# Antibody Fv mutants against a tetrapod sulfurtransferase

The starting design is an antibody Fv, a heavy and a light variable domain, set against a tetrapod sulfurtransferase. All structures and binding effects here come from computation, not experiment.

Target: EGTQAGGSLKSIKGSWHNFCTAIFKDVTYKELKNLLNSKKIMLIDVRETWEIVEYGKIPGSVNIPLDEVGEALQMHPKDFKEKYNEVKPSKSDSLVFSCLAGVRSKKALDMAMSLGFNSAQHYAGGWKEWATYEFSEKKQEN

Starting Fv: VH: EVKLVESGPELKKPGETVKISCKASGFTFTDSFMNWVKQAPGKGLKWMGWINADTGEPTYADDFKGRFAFSLETSASTAYLQINNLKNEDTATYFCARVNLDQGYLDYWGQGTTLTVSS VL: DIVMTQAPATLSVTPGDRVSLSCRASQSVVVFVYWYQQKSHESPRLLLKYAKTLESGIPSRFSGSGSGSDFTLTINSVEPEDVGMYYCQNDFELPPTFGGGTKLEIK

The two are predicted to dock like this:
């Protein structure tokens, strides 16, 4: 996959998400796109709802604000479906948490792991990185 | 009610040390990055850096690596800015300001601490 | 570092005027620009986040627009209390940098 392969120490820049993010359990932009296209994960965006309304979401994500994550992952599957319009994930499912720039998603990841979701990961680049890549593509005229 | 209250004005001589405090209330202190911003008399705003209130890890802008140190007293919800070996050019108002979680913008600011360094 | 250039340096207006303040980044910052107001002898106050989102408690006469490298703060009908300095700030990468400011004053 592309020349900017994740995990290359030479490609690490002075960006905020690269300095603040744990290397383990991290998902890159390209990895996330592939996982979403293959429908192998549930992507949970832990930003506040107003951020979703104002700036949009990563396609395929479900919004569960950070302060709701603990309860959401412990609620009855029927209640989860009613509240979030998605099937509640099992502890064996692959969850990816996202936020704006990796701080909230790391907290959500830690919470999920403490609840037994041991395959959970986070997209440390968050909406900021996603928007950057998507904005660059939209600069091209049709 | 989010509030950031800084310590009072300081009058110092070159070569001395100053420590400015910024006491936070009304939010979960460890969910924030506490920023420091310098404004020299009649000048604009200059970001000095921040400290992650969760981890205690500071980040300094290039111009503020050396004589400047950020620290925390988490039990008191207080951030500190220490300036060693004061110089005349350190004369400025110093603001603390909050970034909540990773939201990026400085939504609440302290009232500013005026520091005057003169011989 | 990303340089944020604000224009004009000073803007003299009559109450009721519609005014626009320019902020240009030295490279694309997508939408990660914030605007602050600083009245004389006061701390800065957040006005706008993400280029165009109005902070709670800020009057609706303030609005923002732009993306990429060119951003505008608009005050639809200036009031005397709007006198002060206006700063834009990049938050695309470290270090976040401020523009030099635009002084808004009444004729």
């Amino acid at each position: 996959e592309g020349t900017q392969a994740g995990g290359s120490l030479k490609s690490i820049k002075g960006s905020w998400h690269n300095f603040c993010t744990a290397i383990f359990k991290d998902v890159t932009y390209k990895e996330l796109k592939n996982l979403l296209n293959s429908k192998k994960i549930m992507l949970i965006d832990v930003r506040e709802t107003w951020e979703i309304v104002e700036y949009g979401k990563i396609p395929g994500s479900v919004n569960i604000p950070l302060d709701e994550v603990g309860e959401a992952l412990q609620m009855h599957p029927k209640d989860f479906k009613e509240k979030y319009n998605e099937v509640k994930p099992s502890k064996s499912d692959s969850l990816v948490f996202s936020c704006l720039a990796g701080v909230r998603s790391k907290k959500a990841l830690d919470m999920a792991m403490s609840l037994g979701f041991n395959s959970a990961q986070h997209y440390a680049g968050g909406w900021k990185e996603w928007a950057t890549y998507e904005f660059s593509e939209k600069k091209q005229e049709n | 009610e989010v509030k950031l209250v800084e310590s009072g004005p300081e009058l110092k001589k070159p070569g001395e040390t100053v420590k400015i405090s910024c006491k936070a209330s009304g939010f979960t202190f460890t969910d924030s990055f506490m920023n420091w911003v310098k404004q020299a008399p009649g000048k604009g705003l200059k970001w000095m850096g921040w400290i992650n209130a969760d981890t205690g890890e500071p980040t300094y802008a290039d111009d503020f690596k050396g004589r400047f140190a950020f620290s925390l007293e988490t039990s008191a919800s207080t951030a500190y800015l220490q300036i060693n070996n004061l110089k005349n050019e350190d004369t400025a108002t110093y603001f603390c300001a909050r970034v909540n979680l990773d939201q990026g913008y400085l939504d609440y600011w302290g009232q500013g601490t005026t520091l005057t360094v003169s011989s | 570092d990303i340089v944020m250039t604000q224009a004009p340096a000073t803007l003299s207006v009559t109450p009721g005027d519609r005014v626009s303040l320019s902020c240009r980044a030295s490279q694309s910052v997508v939408v990660f620009v914030y605007w602050y107001q600083q009245k004389s002898h006061e701390s800065p106050r957040l006005l706008l986040k993400y280029a165009k989102t109005l902070e709670s408690g800020i009057p609706s006469r303030f609005s923002g627009s732009g993306s990429g490298s060119d951003f505008t703060l608009t005050i639809n009908s200036v009031e005397p209390e709007d006198v002060g300095m206006y700063y834009c700030q990049n938050d695309f990468e470290l270090p976040p940098t401020f523009g030099g400011g635009t002084k808004l004053e009444i004729k």

Numbering is sequential along each chain. Heavy Asp102, in CDR-H3, hydrogen-bonds to the target's backbone from Ala101 to Val103 and forms a salt bridge with Arg104. Heavy Asp31 and Asp54 pair with target Lys107, heavy Phe33 rests on Val103, and heavy Leu101 lies along Arg104 and Lys107.

Light Asp91 and Phe32 hold target Lys128, light Val30 and Phe92 meet Thr132, and light CDR-L2 sits around Tyr55. Each mutant is built on the template, the best design so far, and compared with it.

## Heavy Tyr105Lys, light Phe92Met

With heavy Tyr105Lys and light Phe92Met, predicted binding is on par with the template, which stays. Heavy Tyr105 only grazes target Trp50, and lysine finds no steady partner. Light Met92 covers target Thr132 as phenylalanine does, suggesting that this contact needs no ring.

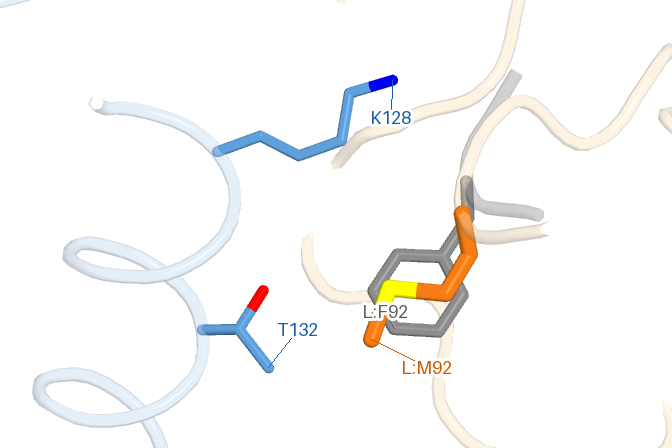
Light Phe92Met beside target Lys128 and Thr132, with the old side chain gray, the new one orange and target residues blue. Throughout, dashed lines are the polar contacts of just the one model drawn; a bond that most other predictions lack is treated as absent in the text.

## Heavy Trp50Arg, light Val30Ala

Heavy Trp50Arg with light Val30Ala weakens predicted binding, and both are dropped. The mutant has no reliable placement. In the template, light Val30 lies against target Thr132 and Phe135, while heavy Trp50 has no steady contact. A smaller side chain there, or added positive charge facing a basic site, could be the cost.

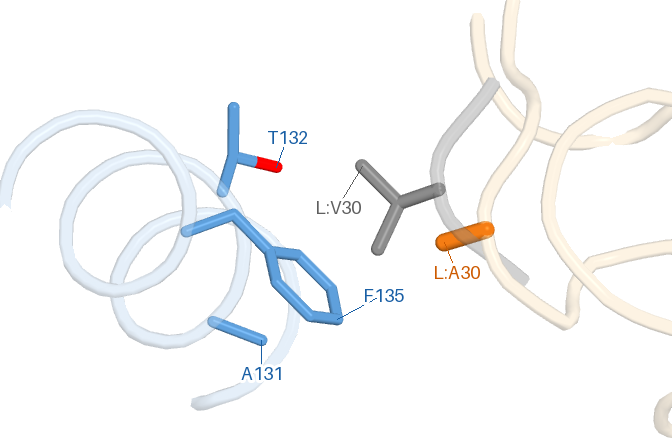
Light Val30Ala with target Ala131, Thr132 and Phe135.

## Light Val30Thr, Tyr50Phe and Phe92Trp

Under light Val30Thr, Tyr50Phe and Phe92Trp, the interface is expected to weaken, so the template stands. The mutations add polarity by target Phe135, add bulk by Thr132, and remove the hydroxyl from a ring nestled against target Trp50, Tyr55 and Leu100. With no dependable pose, their effects cannot be separated.

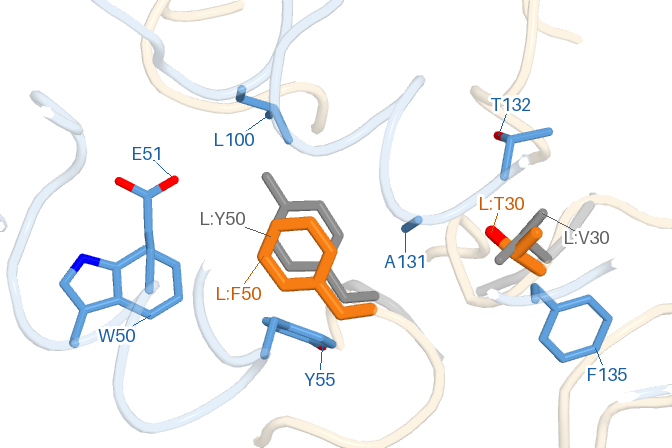
Light Tyr50Phe and Val30Thr, laid onto the template's pose, with target Trp50, Tyr55, Leu100, Thr132 and Phe135.

## Heavy Asp31Glu and Asp54Thr

Heavy Asp31Glu with Asp54Thr likely binds more loosely in the prediction and is set aside. Both aspartates pair with target Lys107. Glutamate moves one charge outward and threonine removes the other, which may loosen the hold on that lysine, though the mutant's placement is uncertain.

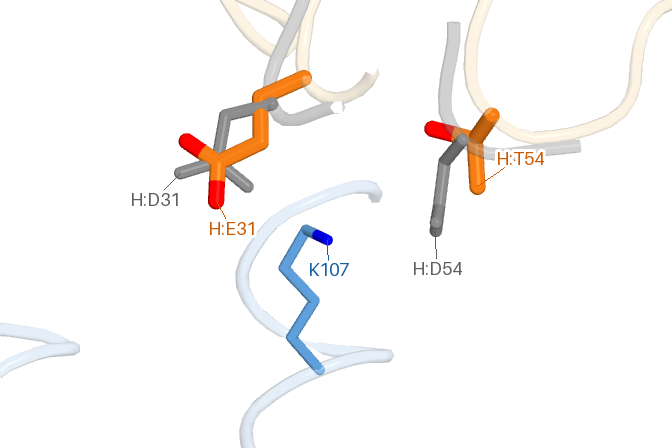
Heavy Asp54Thr and Asp31Glu around target Lys107.

## Heavy Gln103Glu, light Ser28Asn and Val31Tyr

Heavy Gln103Glu with light Ser28Asn and Val31Tyr strengthens predicted binding, giving a new template. Light Tyr31 turns a glancing contact with target Tyr55 into packing and hydrogen-bonds to Trp127. Light Asn28 sits more fully on target Phe135. Heavy Glu103 only brushes target Leu100 and Arg104, although its charge suits the neighborhood. Heavy Leu101 also gains target Val103, and light Lys52 gains Tyr55. No single mutation can be credited.

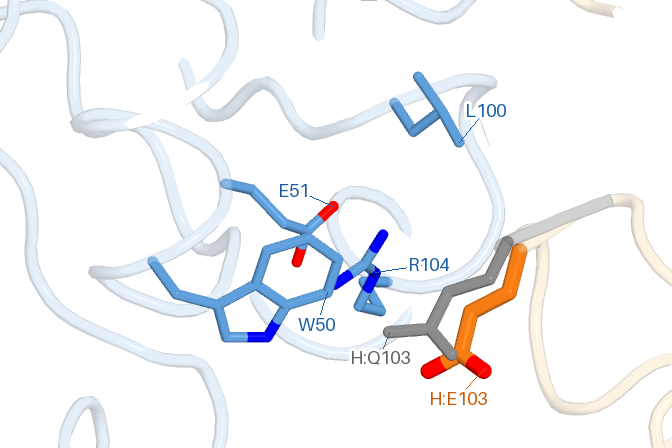
Heavy Gln103Glu with target Trp50, Glu51, Leu100 and Arg104.

## Heavy Gly104Leu, light Asn28Ser and Phe92Val

Under heavy Gly104Leu with light Asn28Ser and Phe92Val, the modelled interface weakens, and the mutant is discarded without a trustworthy pose. The light mutations shorten side chains resting on target Phe135 and Thr132. Heavy Gly104 has no steady contact, but glycine may allow CDR-H3 a shape that leucine hinders.

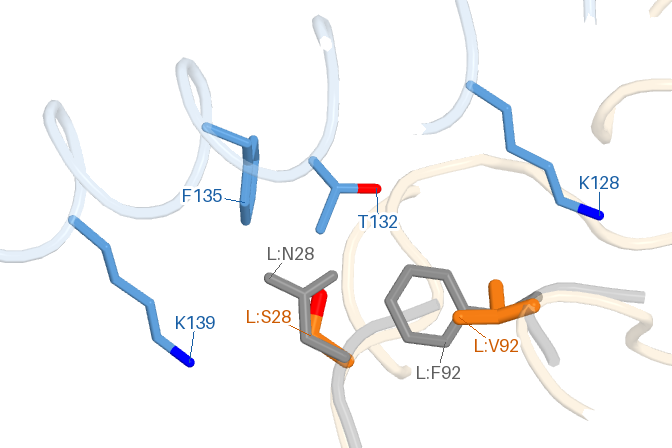
Light Phe92Val and Asn28Ser, laid onto the template's pose, with target Lys128, Thr132, Phe135 and Lys139.

## Heavy Phe33Met, light Phe92Val

Heavy Phe33Met with light Phe92Val is predicted to bind more tightly and becomes the template. Light Val92 still covers target Thr132, but heavy Met33 gives up steady contact with Val103. Light Lys52 leaves target Tyr55, and backbone hydrogen bonds from light Tyr50 to Tyr55 and light Asp91 to Lys128 lapse. These losses do not explain the improvement.

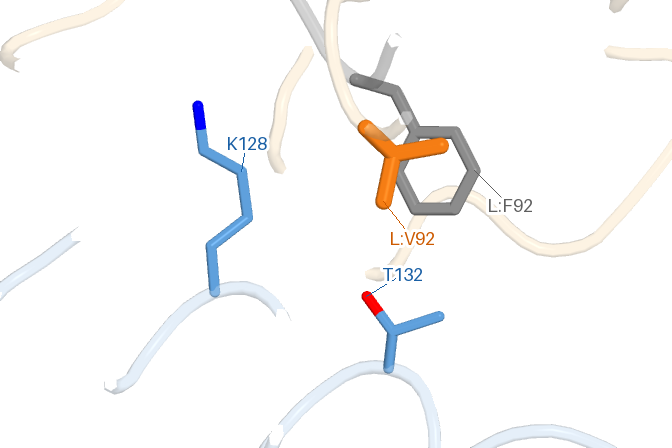
Light Phe92Val with target Lys128 and Thr132.

## Heavy Asn52Asp and Asn100Glu

Heavy Asn52Asp with Asn100Glu lowers predicted affinity, leaving the template unchanged. Neither position holds the target before or after, and heavy Asp54 loses its salt bridge to target Lys107. That loss may matter, since the added acids find no partner in this pose.

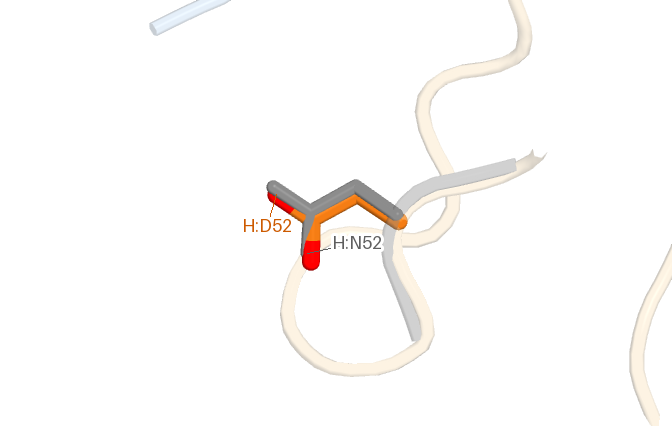
Heavy Asn52Asp, with the template laid onto the new pose and no target residue close enough to draw.

## Heavy Val99Ser, light Asn28Ser and Val92Leu

Under heavy Val99Ser with light Asn28Ser and Val92Leu, the computed interface is about as strong as before, and the template remains. Heavy position 99 stays clear of the target. Light Asn28, by now against target Ser136, gives way to a serine that skims Phe135. Light Leu92 has only slight contact with target Thr132, and light Tyr31 slips off Tyr55. Heavy Glu103 nears the like-charged target Glu51. Heavy Asp102 gains packing and a backbone hydrogen bond at target Arg104, perhaps offsetting these costs.

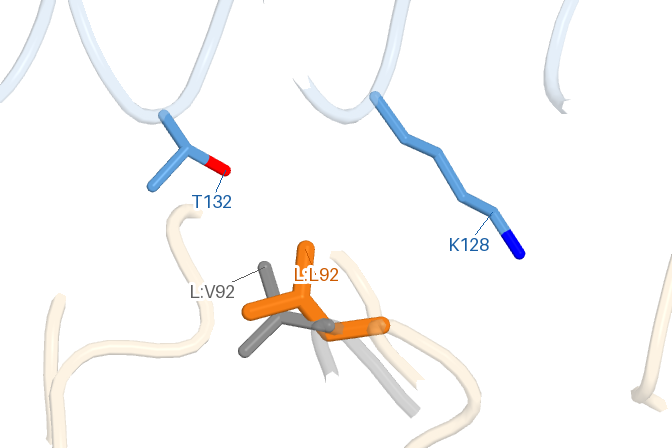
Light Val92Leu with target Lys128 and Thr132.

## Light Tyr31Arg and Val92Ile

Light Tyr31Arg with Val92Ile is expected to bind more loosely and is not kept. Arginine stays against target Tyr55 and trades the Trp127 hydrogen bond for a salt bridge with Glu54. Light Asp91 regains its backbone hydrogen bond to target Lys128, while light Ile92 only grazes Thr132. Looser packing or extra positive charge may outweigh the new bonds.

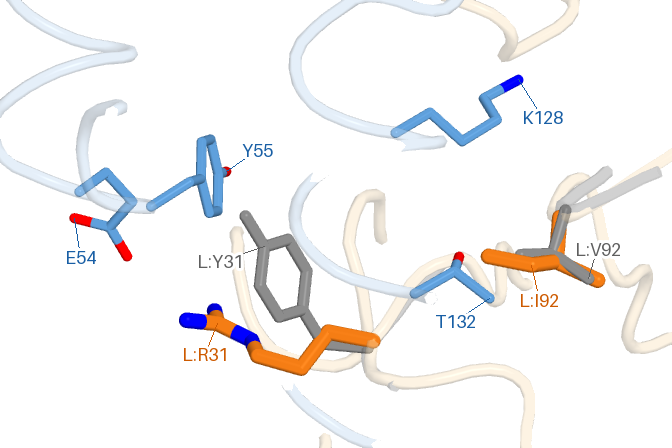
Light Tyr31Arg and Val92Ile, with the template laid onto the new pose, beside target Glu54, Tyr55, Lys128 and Thr132.

## Heavy Asn52Asp and Val99Ser, light Glu93Thr

Heavy Asn52Asp and Val99Ser with light Glu93Thr raise predicted affinity, and all are carried forward. This time heavy Asp52 forms a salt bridge with target Lys107, so its role seems to depend on the accompanying mutations. Heavy Ser99 and light Thr93 make no steady contact, and light Thr53 loses its hydrogen bond to target Tyr55.

Heavy Asp102 settles against target Cys99 and Arg104, gaining a bond to the latter's backbone. The Arg104 gains appear in both Val99Ser mutants, hinting that serine helps seat the loop.

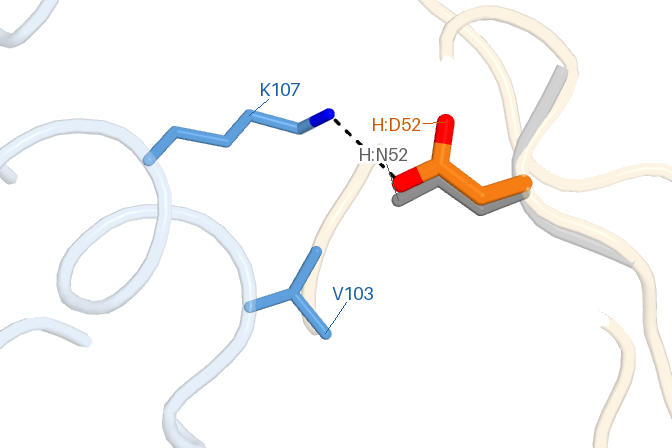
Heavy Asn52Asp, with the template laid onto the new pose, beside target Val103 and Lys107.

## Heavy Asp52Tyr and Leu101Ile

Under heavy Asp52Tyr and Leu101Ile, the predicted interface becomes weaker, and the template is retained. Tyrosine exchanges the salt bridge to target Lys107 for packing on Val103. Isoleucine keeps Val103 and Arg104 but also lets go of Lys107, and heavy Asp102 loses packing against target Cys99 and Arg104. The lysine appears to need both a countercharge and nonpolar cover.

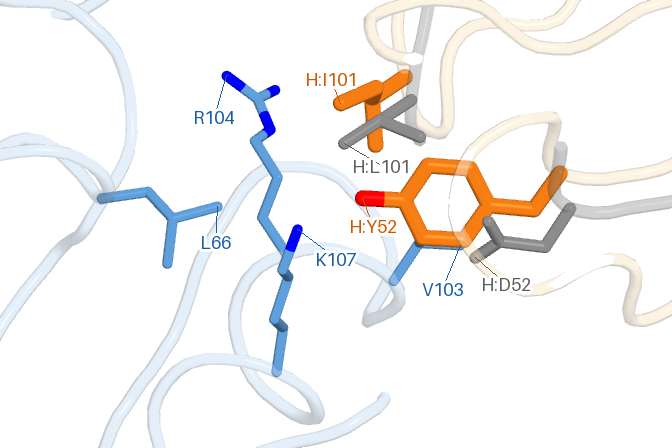
Heavy Leu101Ile and Asp52Tyr with target Leu66, Val103, Arg104 and Lys107.

## Heavy Asn100Glu, light Tyr31Asn

Heavy Asn100Glu with light Tyr31Asn likely binds more tightly in the model and takes over as template. Neither new side chain holds the target, and light position 31 gives up Tyr55 and Trp127. Any benefit seems indirect: heavy Glu103 leaves target Glu51 and pairs with Lys128, while heavy Trp50 reaches Val103. Light Asp91 loses its backbone hydrogen bond to target Lys128. Heavy Asp52 and Glu100, unfavorable together earlier, coexist in this background.

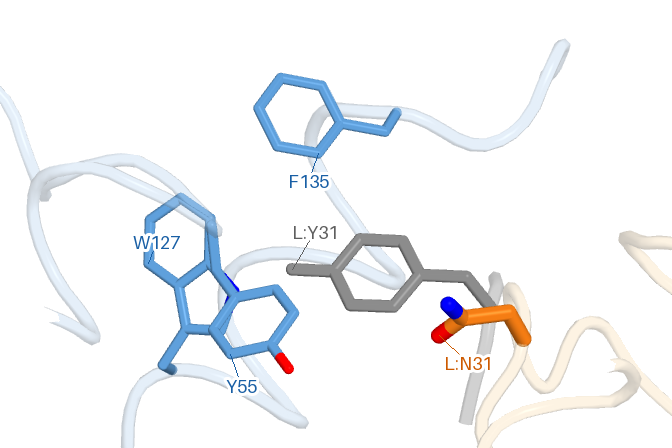
Light Tyr31Asn with target Tyr55, Trp127 and Phe135.

## Heavy Asp52Pro and Asp102Phe, light Val30Ile

Heavy Asp52Pro and Asp102Phe with light Val30Ile make predicted binding far weaker, and none is kept. No credible pose emerges. Phenylalanine cannot reproduce heavy Asp102's side-chain bonds to the target backbone from Ala101 to Arg104, or its salt bridge, making it the leading suspect. However, proline also removes a partner of target Lys107, and isoleucine adds bulk against Ala131 and Thr132.

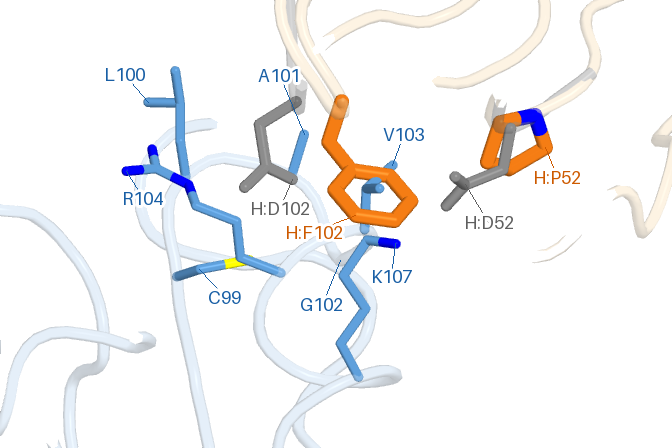
Heavy Asp102Phe and Asp52Pro, laid onto the template's pose, with target Cys99 through Arg104 and Lys107.

## Heavy Thr55Ile, light Asn28Ser

Under heavy Thr55Ile and light Asn28Ser, the interface is expected to weaken, so both are dropped. In this template light Asn28 hydrogen-bonds to the backbone of target Thr132, whereas the shorter serine only brushes Thr132, Phe135 and Ser136. Isoleucine loses heavy Thr55's faint contact with target Lys107. Either loss could contribute.

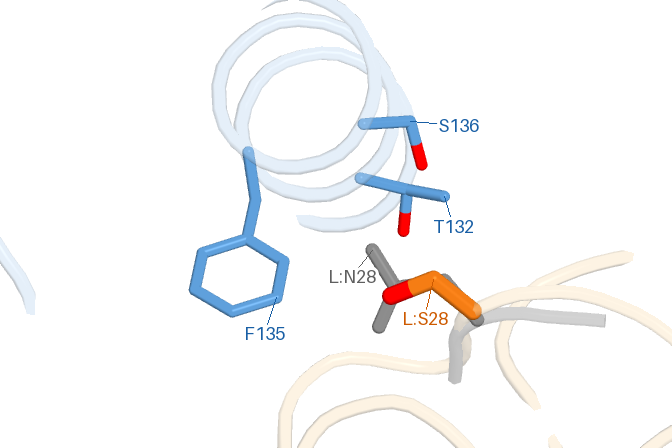
Light Asn28Ser with target Thr132, Phe135 and Ser136.

## The resulting design

The best design is the template that acquired heavy Asn100Glu and light Tyr31Asn. Its predicted binding is far better than the start's, with moderate confidence in the interface. Relative to the start, it carries heavy Phe33Met, Asn52Asp, Val99Ser, Asn100Glu and Gln103Glu, and light Ser28Asn, Val31Asn, Phe92Val and Glu93Thr.

Final Fv: VH: EVKLVESGPELKKPGETVKISCKASGFTFTDSMMNWVKQAPGKGLKWMGWIDADTGEPTYADDFKGRFAFSLETSASTAYLQINNLKNEDTATYFCARSELDEGYLDYWGQGTTLTVSS VL: DIVMTQAPATLSVTPGDRVSLSCRASQNVVNFVYWYQQKSHESPRLLLKYAKTLESGIPSRFSGSGSGSDFTLTINSVEPEDVGMYYCQNDVTLPPTFGGGTKLEIK

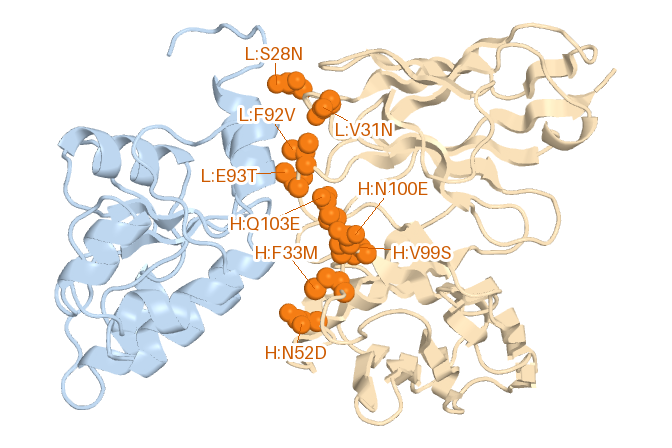
The final complex, with the target pale blue, the binder pale orange and side chains that differ from the start as orange spheres.

## What the target wants

The predictions favor well-placed acids against this basic site. Heavy Asp102 is central, fitting the target's Cys99 loop and pairing with Arg104. Heavy Asp52 and Asp54 meet target Lys107, while heavy Glu103 and light Asp91 meet Lys128.

Nonpolar side chains surround these pairs. Heavy Leu101 covers target Val103, Arg104 and Lys107, joined at Val103 by heavy Met33 and Trp50. Light Phe32 lies on target Lys128, and light Val30 on Ala131 and Thr132, where light Asn28 adds a hydrogen bond to the backbone. Rings at light 31 and 92 appear dispensable, as does a firm hold on target Tyr55.

The predictions argue against removing the acids facing target Lys107 or the Cys99 loop, introducing arginine at heavy 50 or light 31, and replacing light Val30 or heavy Gly104. Every mutant combines several mutations, so these preferences remain inferences and may shift with the background.